# Tuning a minibinder against a bacterial carbonic anhydrase

The starting design was a 64-residue, three-helix minibinder set against a carbonic anhydrase from Planctomycetota. All structures and binding outcomes here were computed, and none has been checked by experiment.

Target sequence: MKNITKGVRRFQTEVFPHQKSAYESMARRQQRPMAVFVACSDSRVMPTEFTQTEPGDLFFVRNAGNIIPPHGAPAGGEAATIEYAVRVLGIRQIIVCGHSQCGAMQAIVDTPEQLESLPSVRAWLHHADATRQIVNHKYPDLHGEERLVAAIEENVLVQINNLSTHPSIAMLLATGELKVFGWYFDIATGMVHHYNPETRMFEELDEDHESVSPIPLREHL

Starting binder: MLTPEEQEFIDQYLLRHLHIVVHMIRRAEAAGDDGTEIERGMADRYIAKLPNRTAAEIEAYLNR

Co-folded model of the target and the binder:
Amino acid sequence: MKNITKGVRRFQTEVFPHQKSAYESMARRQQRPMAVFVACSDSRVMPTEFTQTEPGDLFFVRNAGNIIPPHGAPAGGEAATIEYAVRVLGIRQIIVCGHSQCGAMQAIVDTPEQLESLPSVRAWLHHADATRQIVNHKYPDLHGEERLVAAIEENVLVQINNLSTHPSIAMLLATGELKVFGWYFDIATGMVHHYNPETRMFEELDEDHESVSPIPLREHL
Amino acid sequence: MLTPEEQEFIDQYLLRHLHIVVHMIRRAEAAGDDGTEIERGMADRYIAKLPNRTAAEIEAYLNR
């Protein structure tokens, strides 16, 4: 706690004075974030840092496993936060970002017995049950770290599919007004991959990547 | 200039993503699907980023 408090004082004495007009400008105006950023609560994931964005640029949803419960799921903050973002703040870009060495995905695909002593985490991770089944079907011969990476990437797509079940999101997707992106952040290398819907693979991010659209349910029906 | 440890992190990252792509190729071939040109192109790009690994070393990794 002492080091966190010292950090607050350093911010107040060494950082804020040089950024005062920017903070005053933000305080006088409604926030106008560029995107909703859905990420894991993992302390090694710092989205503003690896995107080089500024305070006010990203609207965050952070939880264990970068999970978006489907519409109608038991109460959680994710649905309300996302609804506020699109309806009140007018945000039209959503990034769902998984990350390397995700403990939640490890538990789902490799060590589910660890969840027996964690009833709240176990209940929460049910929103990623499809991830385990998809990985078992698509990657039966992968194991170890490759299997974990595949699970992390597939979970991003599962959570985007859950996002698409929300009425305010489904409407904006159907009209093409909302753009949704699937990302993967590698902690050890700093590399970011994005899901390319044309190739159906996660690929190294370039400057002009394509949007991800959660389309499959309507096209399959 | 990367240290040997830093280079090993990069190599392992590249090998993992290469393995995932090769798995997709192997699965498609087993199903009689020969439309894997995009996947093979991506695999080639990953292999090109591993110039300090021999073809034998990469193949051994992909078969573990």

Every residue numbered above 100 below belongs to the target, and the rest belong to the binder.

Helix 1 supplied most of the interface. Ile10, Tyr13 and His17 lay over target strands and a loop spanning Tyr184 to His193, where Arg16 formed a salt bridge with Asp186. His19 and Ile20 met a target helix at Glu146 and Val149, and His23 reached the neighbouring loop. Binder helix 2 rested along Thr199, Met201, Glu203 and Glu204, while Tyr61 in helix 3 hydrogen-bonded to Glu146.

## Tyr13Phe

The Tyr13Phe variant's affinity was estimated to be far lower than the starting design's. Tyr13 had nestled against Asp186, Thr189, Met191 and His193, hydrogen-bonding to the histidine. With phenylalanine, the binder could not be placed reliably. Only the hydroxyl had been removed, which suggests that its hydrogen bond mattered.

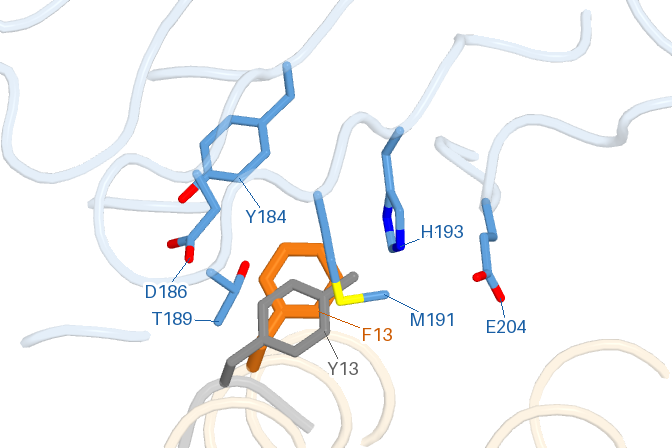
Tyr13Phe, with the old side chain in gray, the new one in orange, and target residues including Asp186, Met191 and His193 in blue. Each close-up shows one of several predicted models, with close polar atoms joined by dashes; the text follows the consensus of the predictions, so the two can differ.

## His23Phe and Tyr46Glu

With His23Phe and Tyr46Glu, predicted binding deteriorated sharply. His23 had hydrogen-bonded to the Lys138 backbone and leaned on Tyr139, Asp141 and Leu142, while Tyr46 in helix 2 only grazed His193, Phe202 and Glu204. No convincing complex emerged. The missing hydrogen bond or the new negative charge near Glu204 could have been responsible.

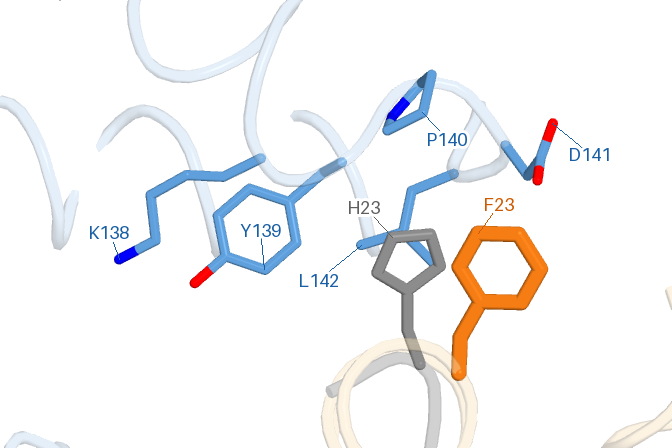
His23Phe, overlaid on the earlier pose beside target residues Lys138 to Leu142.

## Arg16Ala and Arg27Ala

Swapped into helix 1, Arg16Ala and Arg27Ala severely impaired modelled binding and left the binder's position uncertain. Arg16 had paired with Asp186 and lain against Glu145 and Glu146, whereas Arg27 only brushed His137 and Lys138. Losing a positive charge at that acidic patch is a plausible cause, though neither substitution was tried alone.

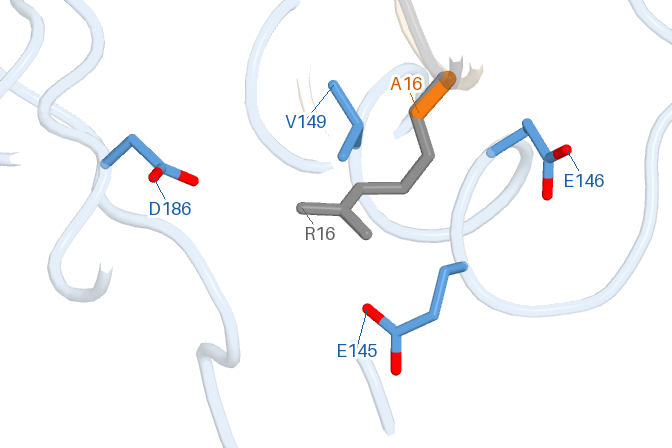
Arg16Ala, overlaid on the earlier pose near the target's Glu145, Glu146 and Asp186.

## His23Tyr

With His23Tyr included, the binder was expected to outbind the running best. Tyrosine kept the contacts with Tyr139, Asp141 and Leu142, but hydrogen-bonded to the backbone of Asp141 instead of Lys138. Arg27 meanwhile gained hydrogen bonds to the His137 and Lys138 backbones, so the two side chains seemingly held this stretch more fully. His23Tyr was carried forward.

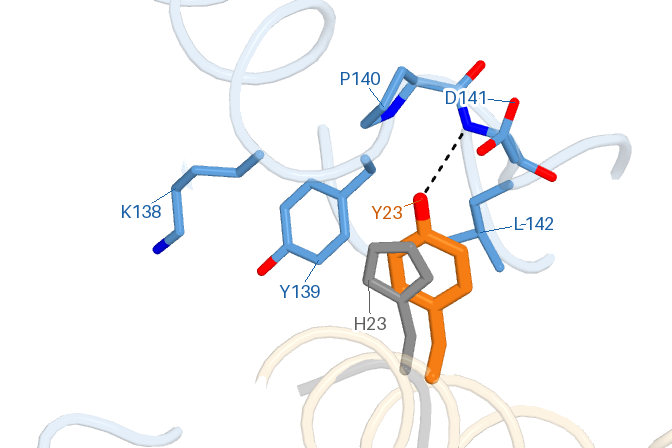
His23Tyr beside the target's Lys138, Tyr139, Asp141 and Leu142.

## Ile10Met and Pro51Thr

The variant carrying Ile10Met and Pro51Thr had a higher estimated affinity than the running best. Ile10 had made only glancing contact with Thr189, while the longer, flexible methionine settled against both Thr189 and Met191. Position 51, in a binder loop, had no lasting target contact before or after. The added packing may explain the gain, but an effect of the loop cannot be excluded. Both substitutions were kept.

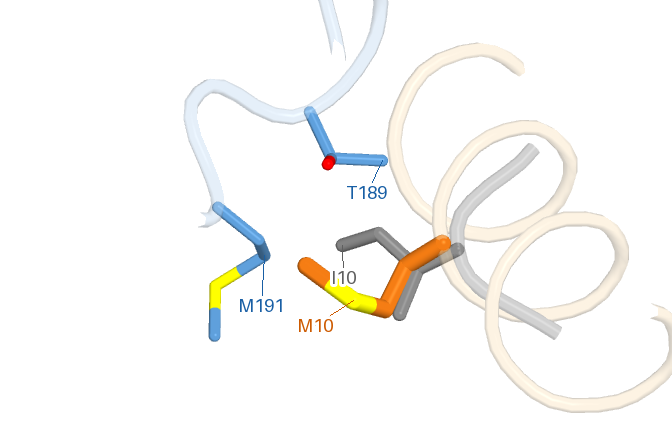
Ile10Met next to the target's Thr189 and Met191.

## His19Lys and Met24Pro

For His19Lys with Met24Pro, computed binding fell steeply, and no dependable bound arrangement was found. His19 had hydrogen-bonded to Glu146, and Met24 had touched Tyr139 and Met201. Proline lacks the backbone NH that helices rely on and may have distorted helix 1, although the lysine's part is unknown.

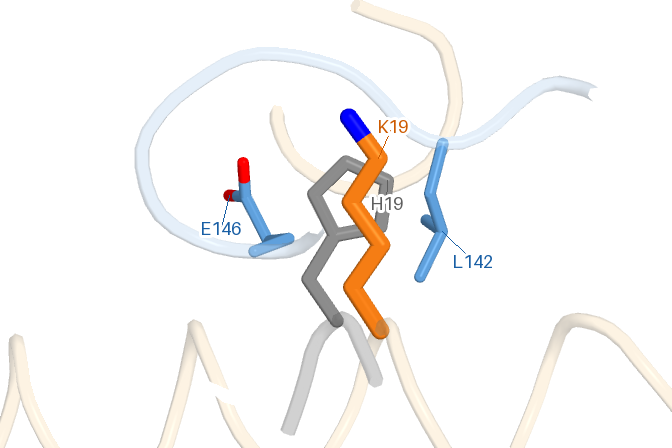
His19Lys near the target's Leu142 and Glu146.

## Ile20Arg

Introducing Ile20Arg was predicted to weaken binding greatly. Isoleucine had sat against Glu146 and Val149. Arginine instead touched Ala150, hydrogen-bonded to Tyr139 and formed a salt bridge with Glu153, while the binder's His17 lost contact with Tyr184. The new polar contacts apparently could not repay the disturbed packing and the cost of taking a charge out of water.

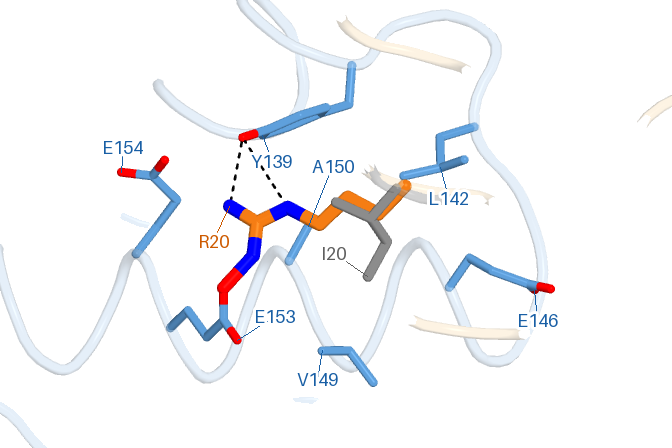
Ile20Arg among the target's Tyr139, Glu146, Val149, Ala150 and Glu153.

## Tyr23Val

Carrying Tyr23Val, the binder was expected to underperform the running best. Valine retained only the Leu142 contact, giving up Tyr139 and Asp141 along with the backbone hydrogen bond. It was probably too short to span the target loop.

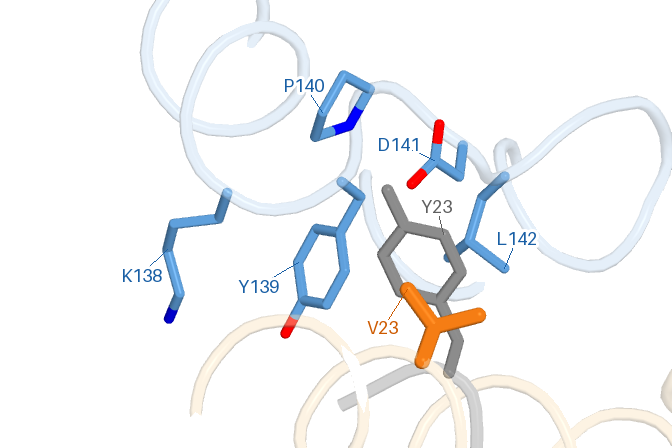
Tyr23Val facing the target's Tyr139, Asp141 and Leu142.

## Tyr23Glu

The Tyr23Glu variant's estimated affinity was far below that of the running best. Where tyrosine had covered the loop, glutamate yielded no trustworthy complex. Repulsion from Asp141 may have compounded the loss of the ring.

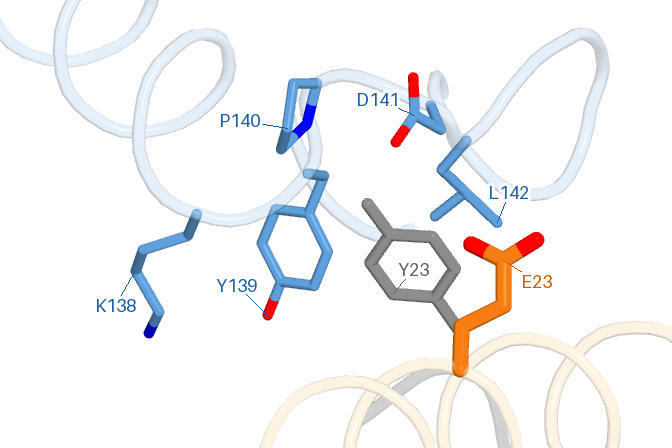
Tyr23Glu, superimposed on the earlier pose beside target residues Lys138 to Leu142.

## Tyr13Trp

With Tyr13Trp, modelled binding worsened dramatically. Tryptophan still hydrogen-bonded to His193 and now touched Tyr184, but left Asp186, Thr189 and Met191. Its binder neighbours changed partners too: Phe9 picked up Thr189, Met10 traded Thr189 for Glu204, and His17 exchanged its packing against Tyr184 and His193 for a hydrogen bond to Glu153. The larger ring seems to have unsettled the fit, so bonding to His193 was not sufficient.

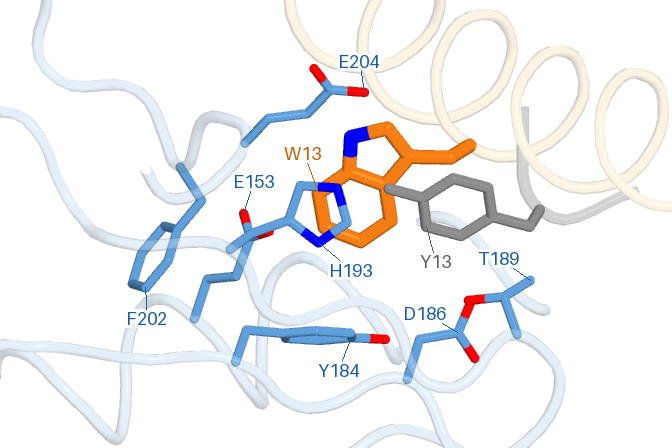
Tyr13Trp among the target's Tyr184, Asp186, Thr189 and His193.

## Tyr23His

Swapped into the running best, the Tyr23His reversion impaired predicted binding. Histidine still lay against Tyr139, Asp141 and Leu142, but its hydrogen bond returned to the Lys138 backbone. This supports the idea that tyrosine's longer reach suited the loop better.

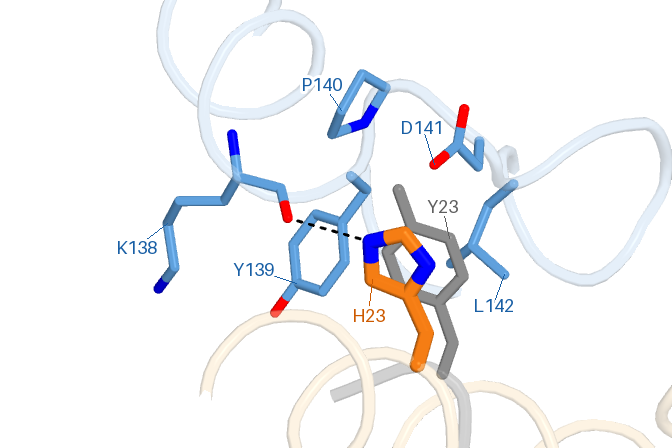
Tyr23His alongside the target's Lys138, Tyr139, Asp141 and Leu142.

## Met24Glu and Tyr61Thr

With Met24Glu and Tyr61Thr included, the binder was expected to fall far short of the running best. Glu24 kept methionine's contacts with Tyr139 and Met201 and added a hydrogen bond to Tyr139, but Thr61 lost the bond to Glu146. Elsewhere, His19 gained contact with Leu142, Ile20 lost Glu146, and Arg27 let go of His137 and Pro140. Either substitution could have driven the decline.

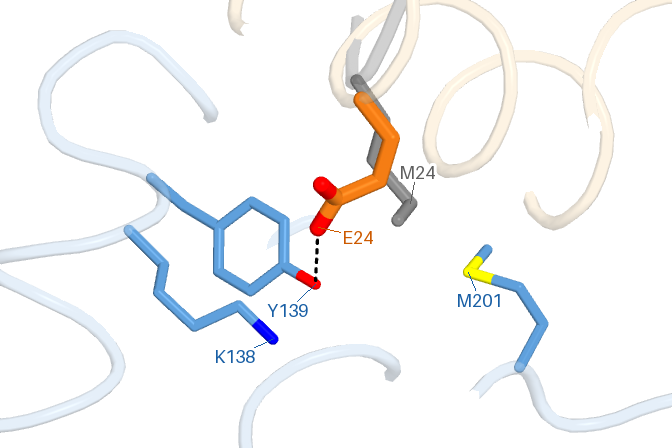
Met24Glu near the target's Lys138, Tyr139 and Met201.

## Tyr13Lys

The Tyr13Lys variant's affinity was estimated to be much lower than the running best's, and its placement was unresolved. Although Asp186 offered an opposite charge nearby, a flexible lysine presumably could not reproduce tyrosine's flat packing surface and its bond to His193.

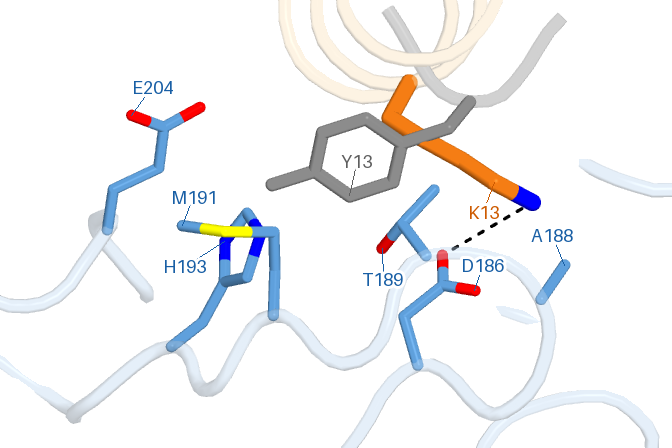
Tyr13Lys with the target's Asp186, Thr189, Met191 and His193.

## Met42Glu

With Met42Glu, predicted binding stayed about the same. This helix 2 methionine had rested on Met201 and Glu203. Glutamate kept the Met201 contact but brought a like charge close to Glu203, which surrounding water may have screened. The running best retained methionine.

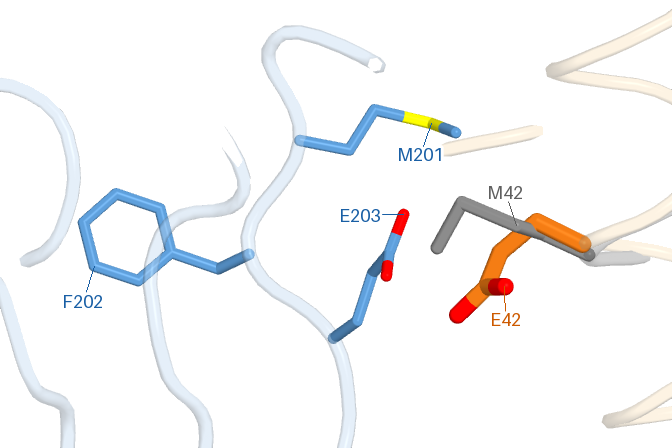
Met42Glu beside the target's Met201, Phe202 and Glu203.

## Phe9Asn

Placed in the running best, Phe9Asn boosted computed binding. Both side chains touched Ala188 from early in helix 1, so the contacts do not explain the gain. The substitution was carried forward.

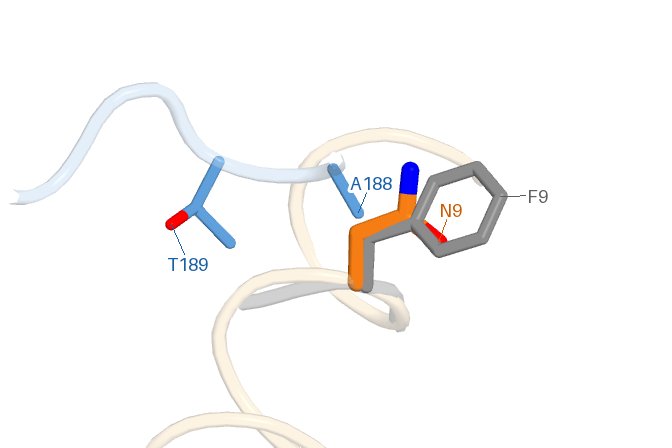
Phe9Asn next to the target's Ala188 and Thr189.

## Tyr13Leu and Tyr23Gln

Bearing Tyr13Leu and Tyr23Gln, the binder was expected to trail the running best by a wide margin, and no reliable binding mode appeared. The pair removed the rings that had hydrogen-bonded to His193 and the Asp141 backbone. Both losses may have contributed, but their shares cannot be separated.

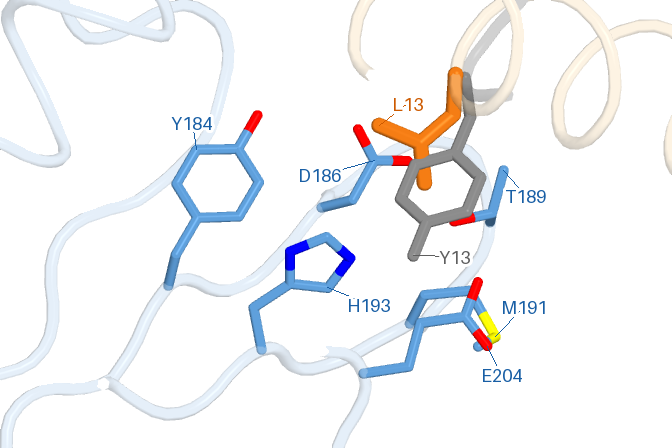
Tyr13Leu, overlaid on the earlier pose near the target's Asp186, Thr189, Met191 and His193.

## Tyr23Asn

The Tyr23Asn variant's estimated affinity was lower than that of the running best. Like valine, asparagine touched only Leu142, losing Tyr139 and Asp141. A polar group evidently helped little without the reach to use it.

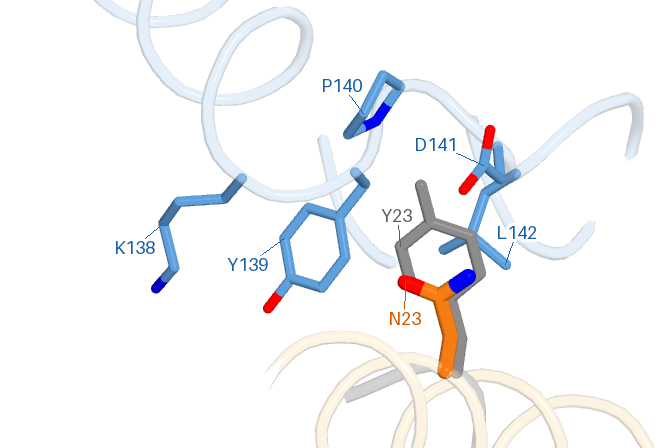
Tyr23Asn facing the target's Tyr139, Asp141 and Leu142.

## The final design: Phe9Asn, Ile10Met, His23Tyr and Pro51Thr

The best design overall combined these four substitutions. It was predicted to bind far better than the starting design, through a confidently modelled interface.

Final binder: MLTPEEQENMDQYLLRHLHIVVYMIRRAEAAGDDGTEIERGMADRYIAKLTNRTAAEIEAYLNR

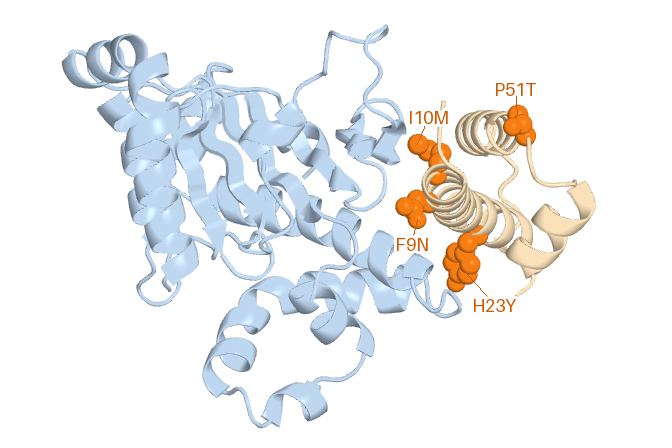
The final complex, with the target in pale blue, the binder in pale orange and the substituted side chains as orange spheres.

## What this target wants

The predictions favored a helix 1 anchored by two tyrosines. Tyr13 covered the target's strands and hydrogen-bonded to His193, and phenylalanine, tryptophan and lysine each fared far worse. Tyr23 spanned the Tyr139 to Leu142 loop and bonded to its backbone, outperforming histidine, valine, asparagine and especially glutamate.

Between them, the models preferred hydrophobic isoleucine to arginine at position 20. The best design met the acidic Glu145, Glu146 and Asp186 with positive charges from Arg16 and Arg64 and hydrogen bonds from His19 and Tyr61. It also set Met10 against Met191 and Met24 against Met201, though none of these six binder positions was tested alone. Asparagine was preferred to phenylalanine at position 9, and position 42 tolerated glutamate.

The predictions argue against replacing Tyr13, shortening residue 23 or making it acidic, and crowding a long, charged side chain into position 20. More tentatively, they also discourage removing Arg16 or putting proline within helix 1.